# Substitutions in a minibinder directed at a Holdemanella Crp/Fnr regulator

The target was a Crp/Fnr family transcriptional regulator from Holdemanella.

Target sequence: MNRKLFSKFLSENKELRDYIDAYYRKKLSEAIYRQQLMTMNGKNGAVCAFIYYLVGLFGREVKKGIFIDLQVTNDDIAGFCGVSTRNSVNRILRGLRQQGVITMVYHKILVLDVDYLKRYV

Starting binder sequence: NSPEARARFRIRLAIELFKRFIRFVEENGLSLDLSGFRAAIEDDSDDLEARIAQLREAAEEAIEFLEELIRNGYDTKETRRHLRRFKILKKLL

Predicted complex (target, then binder):
């Protein structure tokens, strides 16, 4: 179809064009929202899986749980897990601390609930 | 956050595990040529993908050695721990 002829058709059918535009804007917004939810849930899972792998690599059993004998920065976690910012990592780690899954000892991670992390592997 | 940062951290994890493995081999008097593992640890090339490939090959060699140890009766908790560690490392490399 000629590009000019198609553009003229759309200009003559303003109501149809407006309806189609609004329909696709709504569908795009819904898809973006779902992608954001899946991306955040995936980032939580990626961080949990990463910590669980560190348990396997550097974990030592201690009285309260499993101590990860490796100092890991938020940048290390962000870079490995594909999380775009340190702020996102901080939020995820804070959530894990608030849920009683991890805590920090001497700037290293102590895992209190390893079964929680294992679910994401 | 970059692919380079991810690669450098994967290399760091591997190096930490190989250092612990080398100590295990030396402290138990096990018969394994460690020169290849030491070379992989000491490599400072900027070709990170080549370093990761070298470390992955070294991890496969370590796994084969540890599995051979277990088959020949050197089946200790420590031997199995190192084997599990390298299998995990391969997933991360």
């Amino acid at each position: 179809m000629n590009r000019k002829l198609f553009s003229k058709f759309l200009s003559e059918n303003k109501e149809l064009r407006d309806y189609i535009d609004a329909y696709y804007r709504k569908k795009l917004s819904e898809a973006i929202y779902r992608q954001q939810l899946m991306t955040m849930n995936g980032k939580n899972g990626a961080v949990c899986a990463f910590i669980y792998y560190l348990v396997g690599l550097f974990g030592r059993e201690v009285k309260k749980g499993i101590f990860i004998d490796l100092q890991v920065t938020n940048d290390d976690i962000a870079g490995f897990c594909g999380v775009s910012t340190r702020n996102s990592v901080n939020r995820i780690l804070r959530g894990l601390r608030q849920q009683g899954v991890i805590t920090m000892v001497y700037h290293k991670i102590l895992v209190l609930d390893v079964d929680y992390l294992k679910r994401y592997v | 956050n970059s692919p380079e940062a991810r690669a450098r951290f994967r290399i760091r994890l591997a190096i930490e595990l190989f250092k612990r493995f080398i100590r295990f081999v030396e402290e138990n008097g096990l018969s394994l040529d460690l020169s290849g593992f030491r070379a992989a640890i000491e490599d400072d090339s900027d070709d990170l993908e080549a370093r990761i490939a070298q470390l992955r090959e070294a991890a496969e060699e370590a796994i084969e050695f540890l599995e051979e140890l277990i088959r020949n009766g050197y089946d200790t908790k420590e031997t199995r721990r190192h084997l599990r560690r390298f299998k995990i490392l391969k997933k991360l490399l």

All structures and binding outcomes described here were predicted by computation, and none came from an assay.

## 1. Binder positions 6, 9 and 85

The first mutant carried lysine in place of Arg6, arginine in place of Phe9 and methionine in place of Arg85. Against the parent sequence (the best design so far), the predicted advantage lay heavily with the parent. Binder Phe9 had rested against target Phe50, Asp76 and Phe80, a largely aromatic site that probably suited a charge poorly. The mutant could not be placed reliably, however, and no single substitution could be blamed.

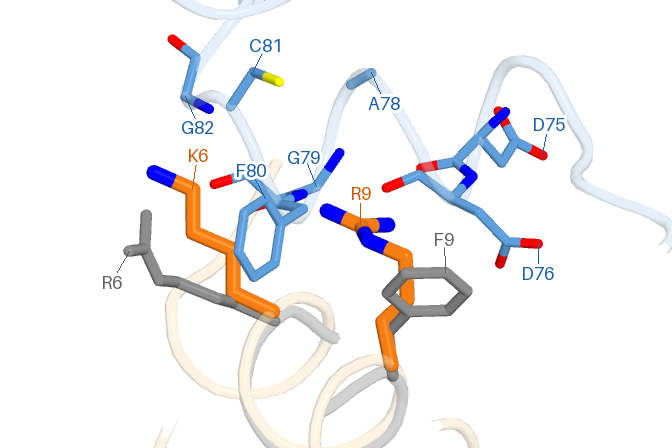
Arg9 and Lys6, overlaid on the parent pose near target Asp76, Gly79 and Phe80, with old side chains gray, new ones orange and target residues blue. Here and below, any dashes link polar atoms that lie close in one sampled model; the discussion ignores those that don't recur across predictions.

## 2. Binder positions 6, 17, 85 and 92

With tyrosine in place of Arg6, isoleucine in place of Leu17, asparagine in place of Arg85 and alanine in place of Leu92, the binder ended up weaker in the prediction. The original leucines had covered target Leu57 and Phe58, and Tyr53 and Phe80, respectively. Reduced hydrophobic contact was a possible cause, but the binding geometry was again uncertain. The parent was kept.

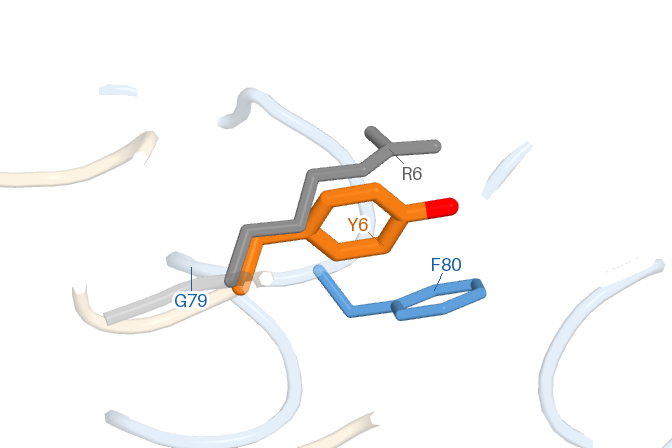
Tyrosine in place of Arg6, overlaid on the parent pose beside target Gly79 and Phe80.

## 3. Binder positions 6 and 88

For glutamine in place of Arg6 and asparagine in place of Ile88, binding was expected to be stronger than the parent's, and both were carried forward. Gln6, in the first helix, kept contact with target Phe80 but left Gly79. In the fourth helix, Asn88 gave up isoleucine's contacts with target Tyr53 and Leu57 and hydrogen-bonded to the backbone of Gly56. Glycine leaves its backbone accessible, which may have suited a small amide, although neither substitution was isolated.

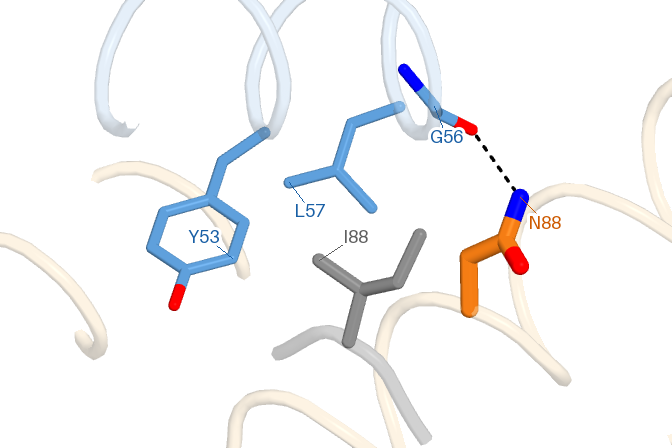
Asparagine in place of Ile88, with target Tyr53, Gly56 and Leu57.

## 4. Binder position 10

Introducing leucine in place of Arg10 was predicted to raise binding, and this mutant became the parent. The arginine had only grazed target Phe80, and the leucine made no persistent contact. Binder Leu17 gained contacts with target Leu57 and Phe58, while Glu16 lost target Leu70. The benefit was perhaps indirect, since leucine favors helices.

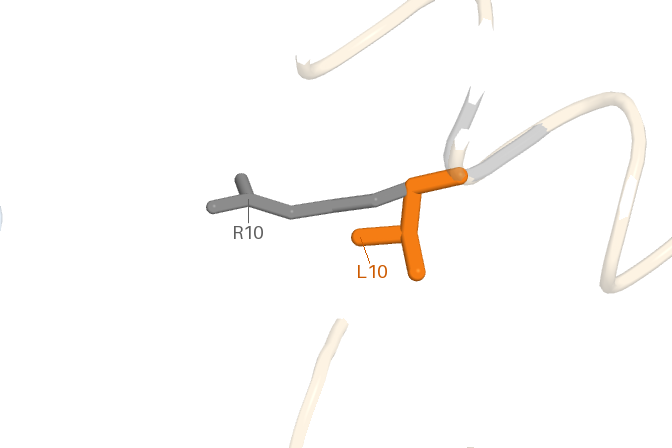
Leucine in place of Arg10, with the parent overlaid on the new pose and no target residue near enough to draw.

## 5. Binder position 16

When aspartate in place of Glu16 was compared with the parent sequence, the prediction strongly favored the parent. Glu16 had lain against target Phe58, and the mutant had no dependable bound arrangement. Aspartate keeps the charge but is shorter and less favorable in a helix, so reach or helical stability may have mattered.

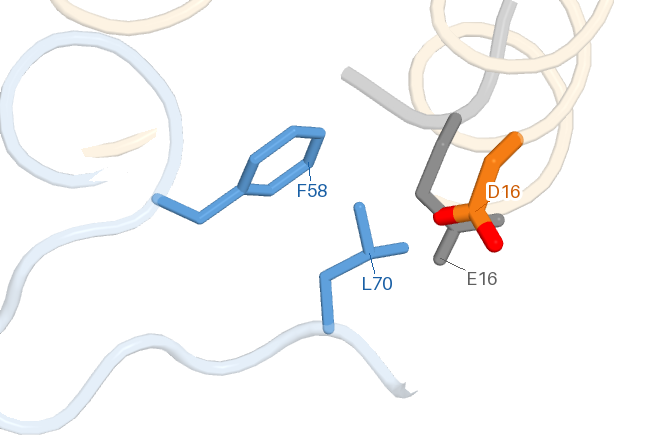
Aspartate in place of Glu16, with target Phe58 and Leu70.

## 6. Binder position 89

Aspartate in place of Leu89 left the binder much weaker in the model and was discarded. The leucine had only brushed target Leu57, too little to explain the result, and the mutant's placement was unreliable. A charge beside this hydrophobic surface, or disruption of the binder's fourth helix, may have been responsible.

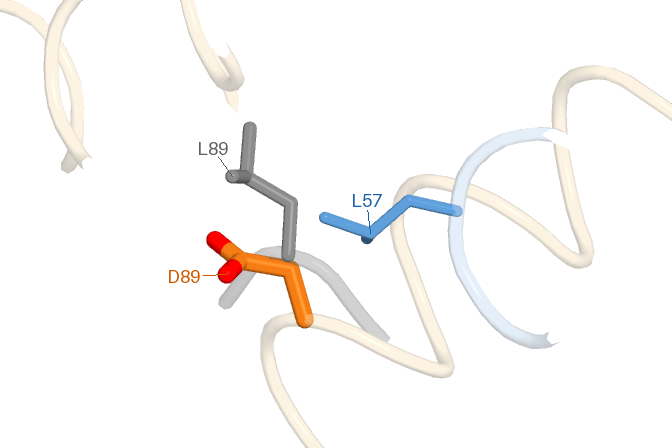
Aspartate in place of Leu89, overlaid on the parent pose beside target Leu57.

## 7. Binder position 93

For alanine in place of Leu93, expected binding was far weaker, and the parent was retained. Neither residue at the binder's C-terminus touched the target consistently. Binder Gln6 lost its contact with target Phe80, but the contacts did not otherwise account for so large an effect.

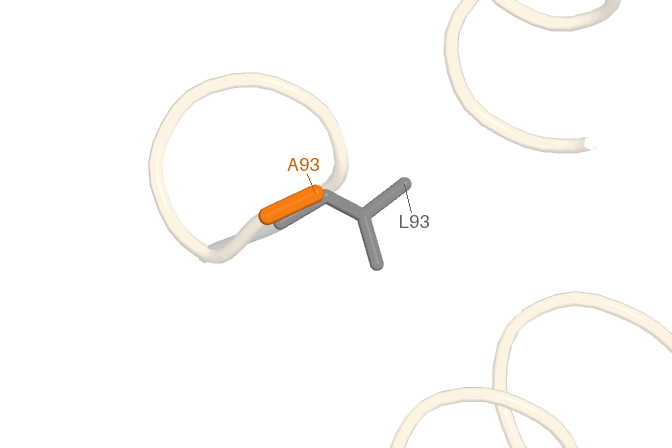
Alanine in place of Leu93, with no target residue near enough to draw.

## 8. Binder positions 49, 57 and 85

Introducing alanine in place of Glu49, serine in place of Glu57 and histidine in place of Arg85 raised predicted binding, and all were adopted. The first two lay in the third helix, without lasting target contact. Like the arginine, His85 hydrogen-bonded to the backbone of target Leu57 and Gly59 and lay against Leu57 and Phe58. Binder Arg81 gained contact with target Arg60, and Leu89 with target Leu57. The fourth helix may have seated more closely, but credit could not be apportioned.

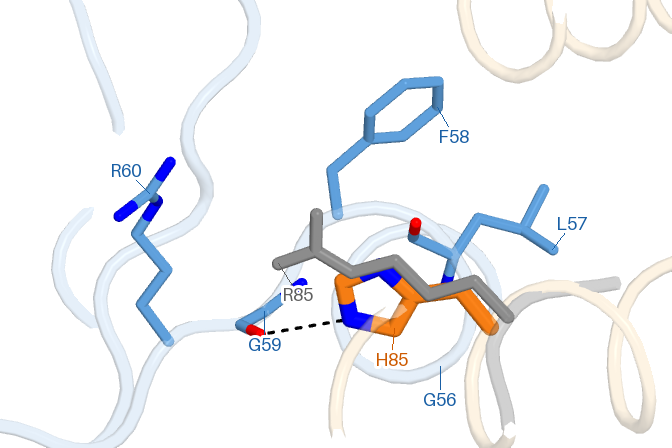
Histidine in place of Arg85, with target Gly56, Leu57, Phe58, Gly59 and Arg60.

## 9. Binder positions 20 and 88

Between the parent sequence and a mutant with asparagine in place of Arg20 and tyrosine in place of Asn88, the computed advantage went to the parent by a wide margin. Arg20 had touched target Phe58 and held Asp69 through a salt bridge and a backbone hydrogen bond, all of which Asn20 lost. Tyr88 added contact with target Tyr53 and Leu57 but lost the hydrogen bond to Gly56. The binder also moved, separating its Gln6 from target Phe80. The added aromatic contact apparently did not compensate for these losses.

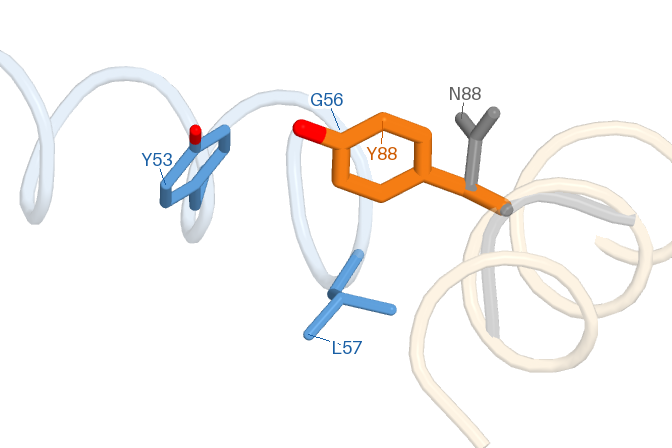
Tyrosine in place of Asn88 beside target Tyr53, Gly56 and Leu57, with the parent overlaid on the new pose.

## 10. Binder position 13

Alanine in place of Leu13 gave a stronger predicted binder, which became the parent. Leucine had contacted target Leu54, Leu57 and Phe58, whereas alanine reached only Phe58. The binder repositioned, however, bringing its Phe9 against target Leu54, its Ala49 against target Tyr24 and its Asn1 into a hydrogen bond with target Gln35. The smaller side chain plausibly allowed the first helix to settle more favorably.

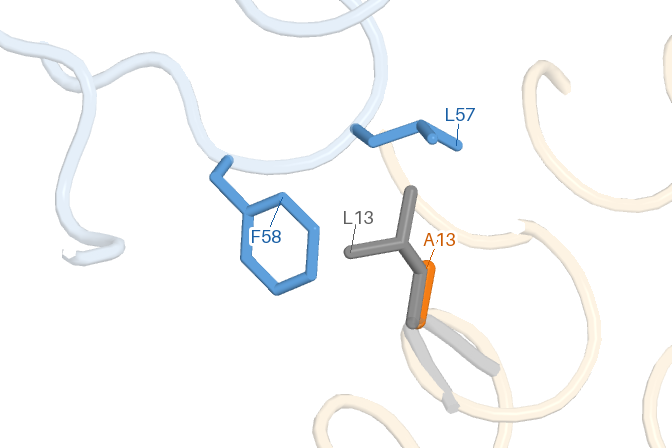
Alanine in place of Leu13 beside target Leu57 and Phe58, with the parent overlaid on the new pose.

## 11. Binder position 6

With glutamate in place of Gln6, binding was expected to be far weaker, so glutamine was kept. Gln6 had hydrogen-bonded to target Arg34 and to the backbone of Phe80. Glutamate still touched Phe80 but made neither bond, despite the positive charge of Arg34. A carboxylate cannot donate a hydrogen bond to a backbone carbonyl, which probably contributed.

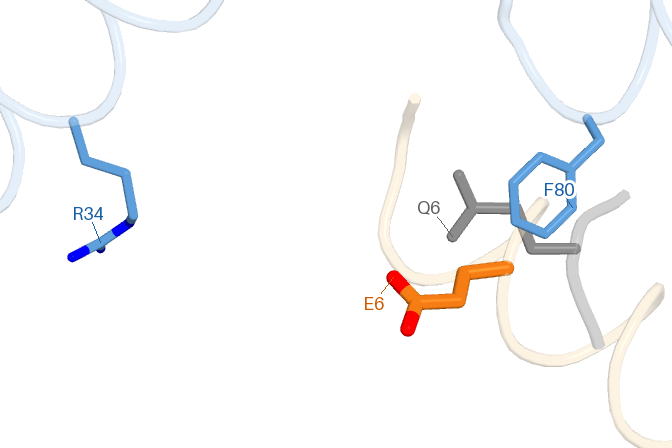
Glutamate in place of Gln6, with target Arg34 and Phe80.

## 12. Binder positions 2, 3, 52 and 58

Introducing isoleucine in place of Ser2, alanine in place of Pro3, glutamine in place of Ile52 and lysine in place of Ala58 was predicted to raise binding, and the set was carried forward. Only Ile2 engaged the target, covering Phe80 and Gly82 where serine had made no stable contact. Binder Ala5 also reached target Gly79, while Asn1 and Ala49 lost contacts. Added hydrophobic cover around Phe80 was a plausible explanation, though Ile2 was never tested alone.

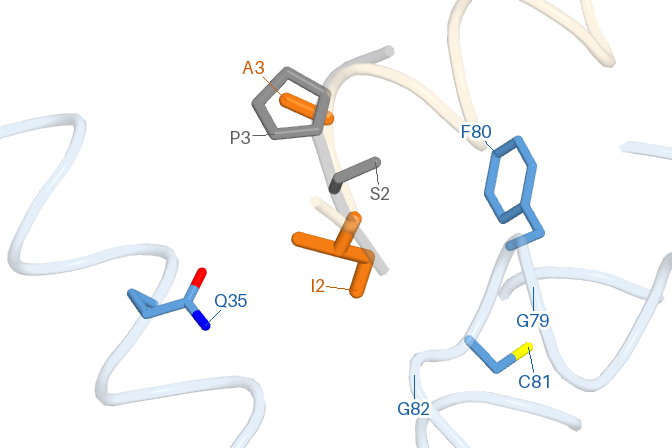
Isoleucine and alanine in place of Ser2 and Pro3, with target Gln35, Gly79, Phe80, Cys81 and Gly82.

## 13. Binder position 92

Alanine in place of Leu92, set against the parent sequence, left the predicted advantage with the parent. Leucine had spanned target Tyr53 and Leu57, while alanine touched only Tyr53. This end of the fourth helix appeared to need a hydrophobic side chain long enough to reach both.

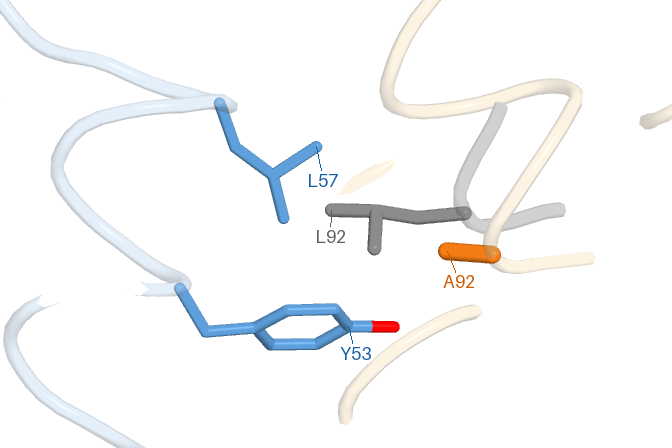
Alanine in place of Leu92, with target Tyr53 and Leu57.

## 14. Binder position 85

With leucine in place of His85, the binder ended up weaker in the model, and histidine was retained. Leucine still touched target Leu57 but lost Phe58 and the hydrogen bonds to the backbone of Leu57 and Gly59. Despite its hydrophobic surroundings, the position seemed to favor a side chain able to donate hydrogen bonds.

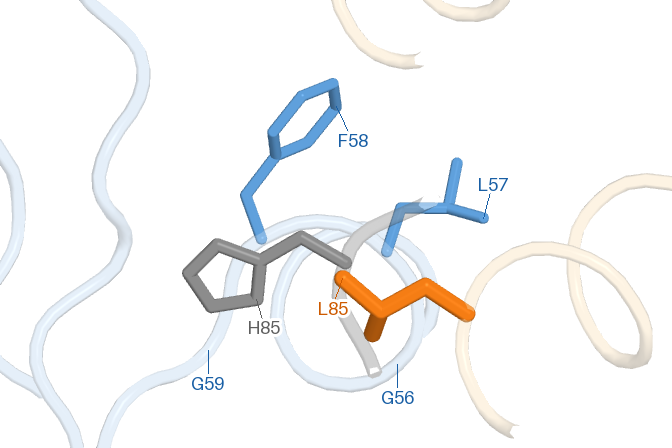
Leucine in place of His85, with target Gly56, Leu57, Phe58 and Gly59.

## 15. Binder positions 9, 13, 81 and 92

For tyrosine in place of Phe9, leucine in place of Ala13, serine in place of Arg81 and valine in place of Leu92, expected binding fell far below that of the parent, which was kept. Tyr9 lost target Leu54 as Leu13 regained Leu57, consistent with the earlier suggestion that bulk at position 13 hindered seating. Ser81 lost target Arg60, and Val92 reached neither Tyr53 nor Leu57. Any of these changes could have contributed.

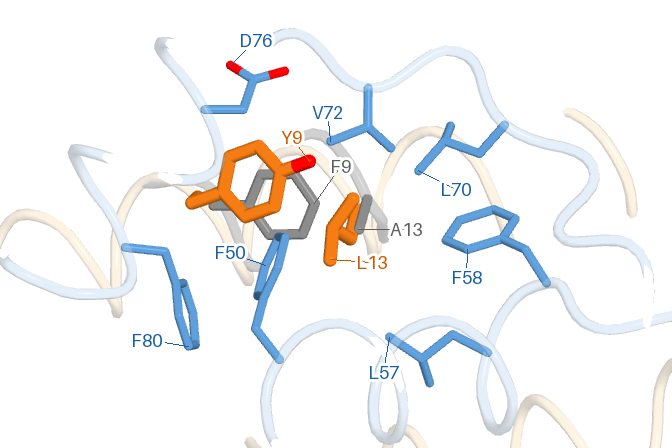
Tyrosine and leucine in place of Phe9 and Ala13, with target Phe50, Leu57, Phe58, Leu70, Asp76 and Phe80.

## 16. Binder positions 9, 20, 84 and 85

Introducing isoleucine in place of Phe9, histidine in place of Arg20, glutamine in place of Arg84 and serine in place of His85 sharply lowered predicted binding, and none was retained. Ile9 exchanged target Leu54 for Gly79. His20 touched target Phe58 and Asp69 without the salt bridge or hydrogen bond, and Ser85 lost Phe58 and the bond to Gly59. Position 84 remained marginal. The shorter side chains probably weakened several anchors at once.

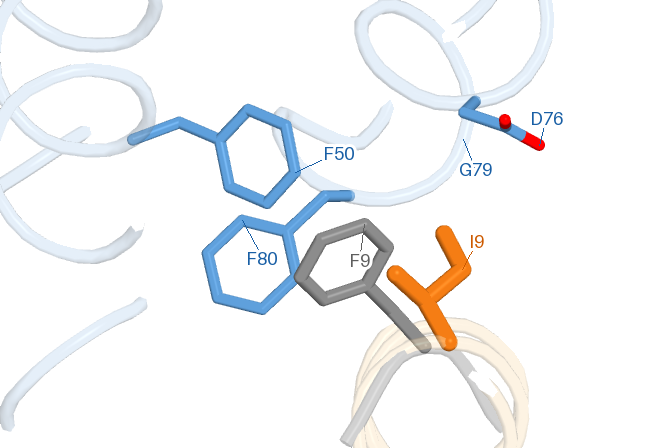
Isoleucine in place of Phe9 beside target Phe50, Asp76, Gly79 and Phe80, with the parent overlaid on the new pose.

## 17. Binder positions 6, 57 and 88

This mutant restored starting residues, with arginine in place of Gln6, glutamate in place of Ser57 and isoleucine in place of Asn88. The predicted advantage lay firmly with the parent sequence. Arg6 preserved the interactions with target Phe80, and binder position 57 stayed off the interface. Ile88 gained target Leu57 but lost the hydrogen bond to Gly56, the clearest visible loss, although its effect was not isolated.

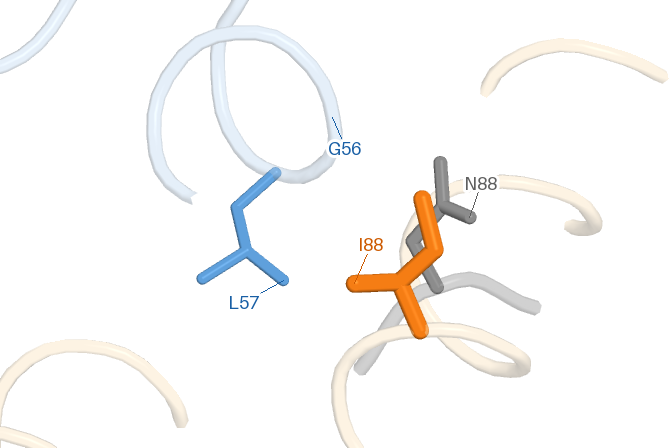
Isoleucine in place of Asn88, with target Gly56 and Leu57.

## 18. Binder position 12

Leucine in place of Arg12 produced a weaker predicted binder and was not adopted. The salt bridge to target Asp76 disappeared, and leucine made no lasting contact. Binder Ala5, Phe9 and Leu10 also lost target Gly79, Asp76 and Phe80, respectively, suggesting that the charge pair had helped hold the first helix in position.

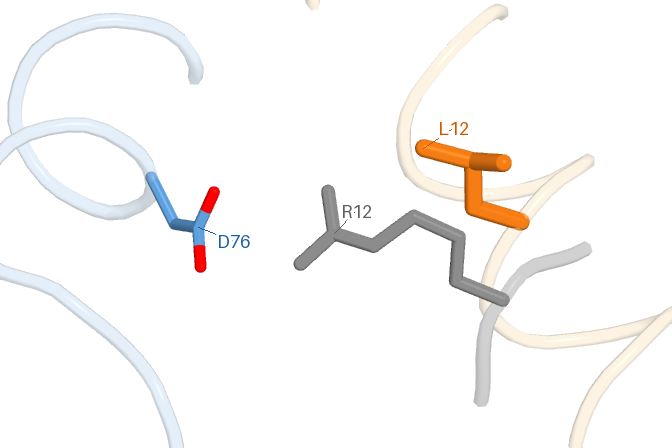
Leucine in place of Arg12, with target Asp76.

## The resulting design and the preferences of the target

The best design was the twelfth mutant, which had a confidently modelled interface and was predicted to bind far better than the starting binder.

Final binder sequence: NIAEAQARFLIRAAIELFKRFIRFVEENGLSLDLSGFRAAIEDDSDDLAARQAQLRSKAEEAIEFLEELIRNGYDTKETRRHLRHFKNLKKLL

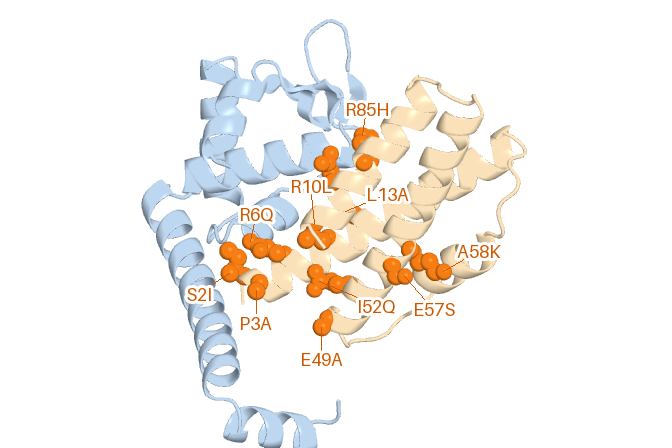
The final complex, with the target pale blue, the binder pale orange and side chains differing from the start as orange spheres.

The predictions favored hydrophobic contacts supported by well-placed polar groups. In the binder's first helix, these were phenylalanine at position 9 against target Phe50, Leu54 and Phe80, a small residue at 13, and glutamine at 6 bonded to the Phe80 backbone. Arginines at 12 and 20 paired with target Asp76 and Asp69, while Glu16 and Leu17 lay against Phe58. Leucine was preferred to arginine at 10, and Ile2 added cover over Phe80. In the fourth helix, the predictions favored hydrogen-bond donors at 85 and 88 for the target backbone from Gly56 to Gly59, and leucines at 89 and 92 for target Leu57 and Tyr53. Support for the residues at 2, 9, 17, 20 and 88 came only from contacts and combined substitutions.

The predictions disfavored glutamate at binder position 6, aspartate at 16 or 89, and shortening Leu92 or Leu93 to alanine, the last for reasons the contacts did not reveal. They also disfavored bulk at 13 and hydrophobic replacements for the polar anchors at 12 and 85.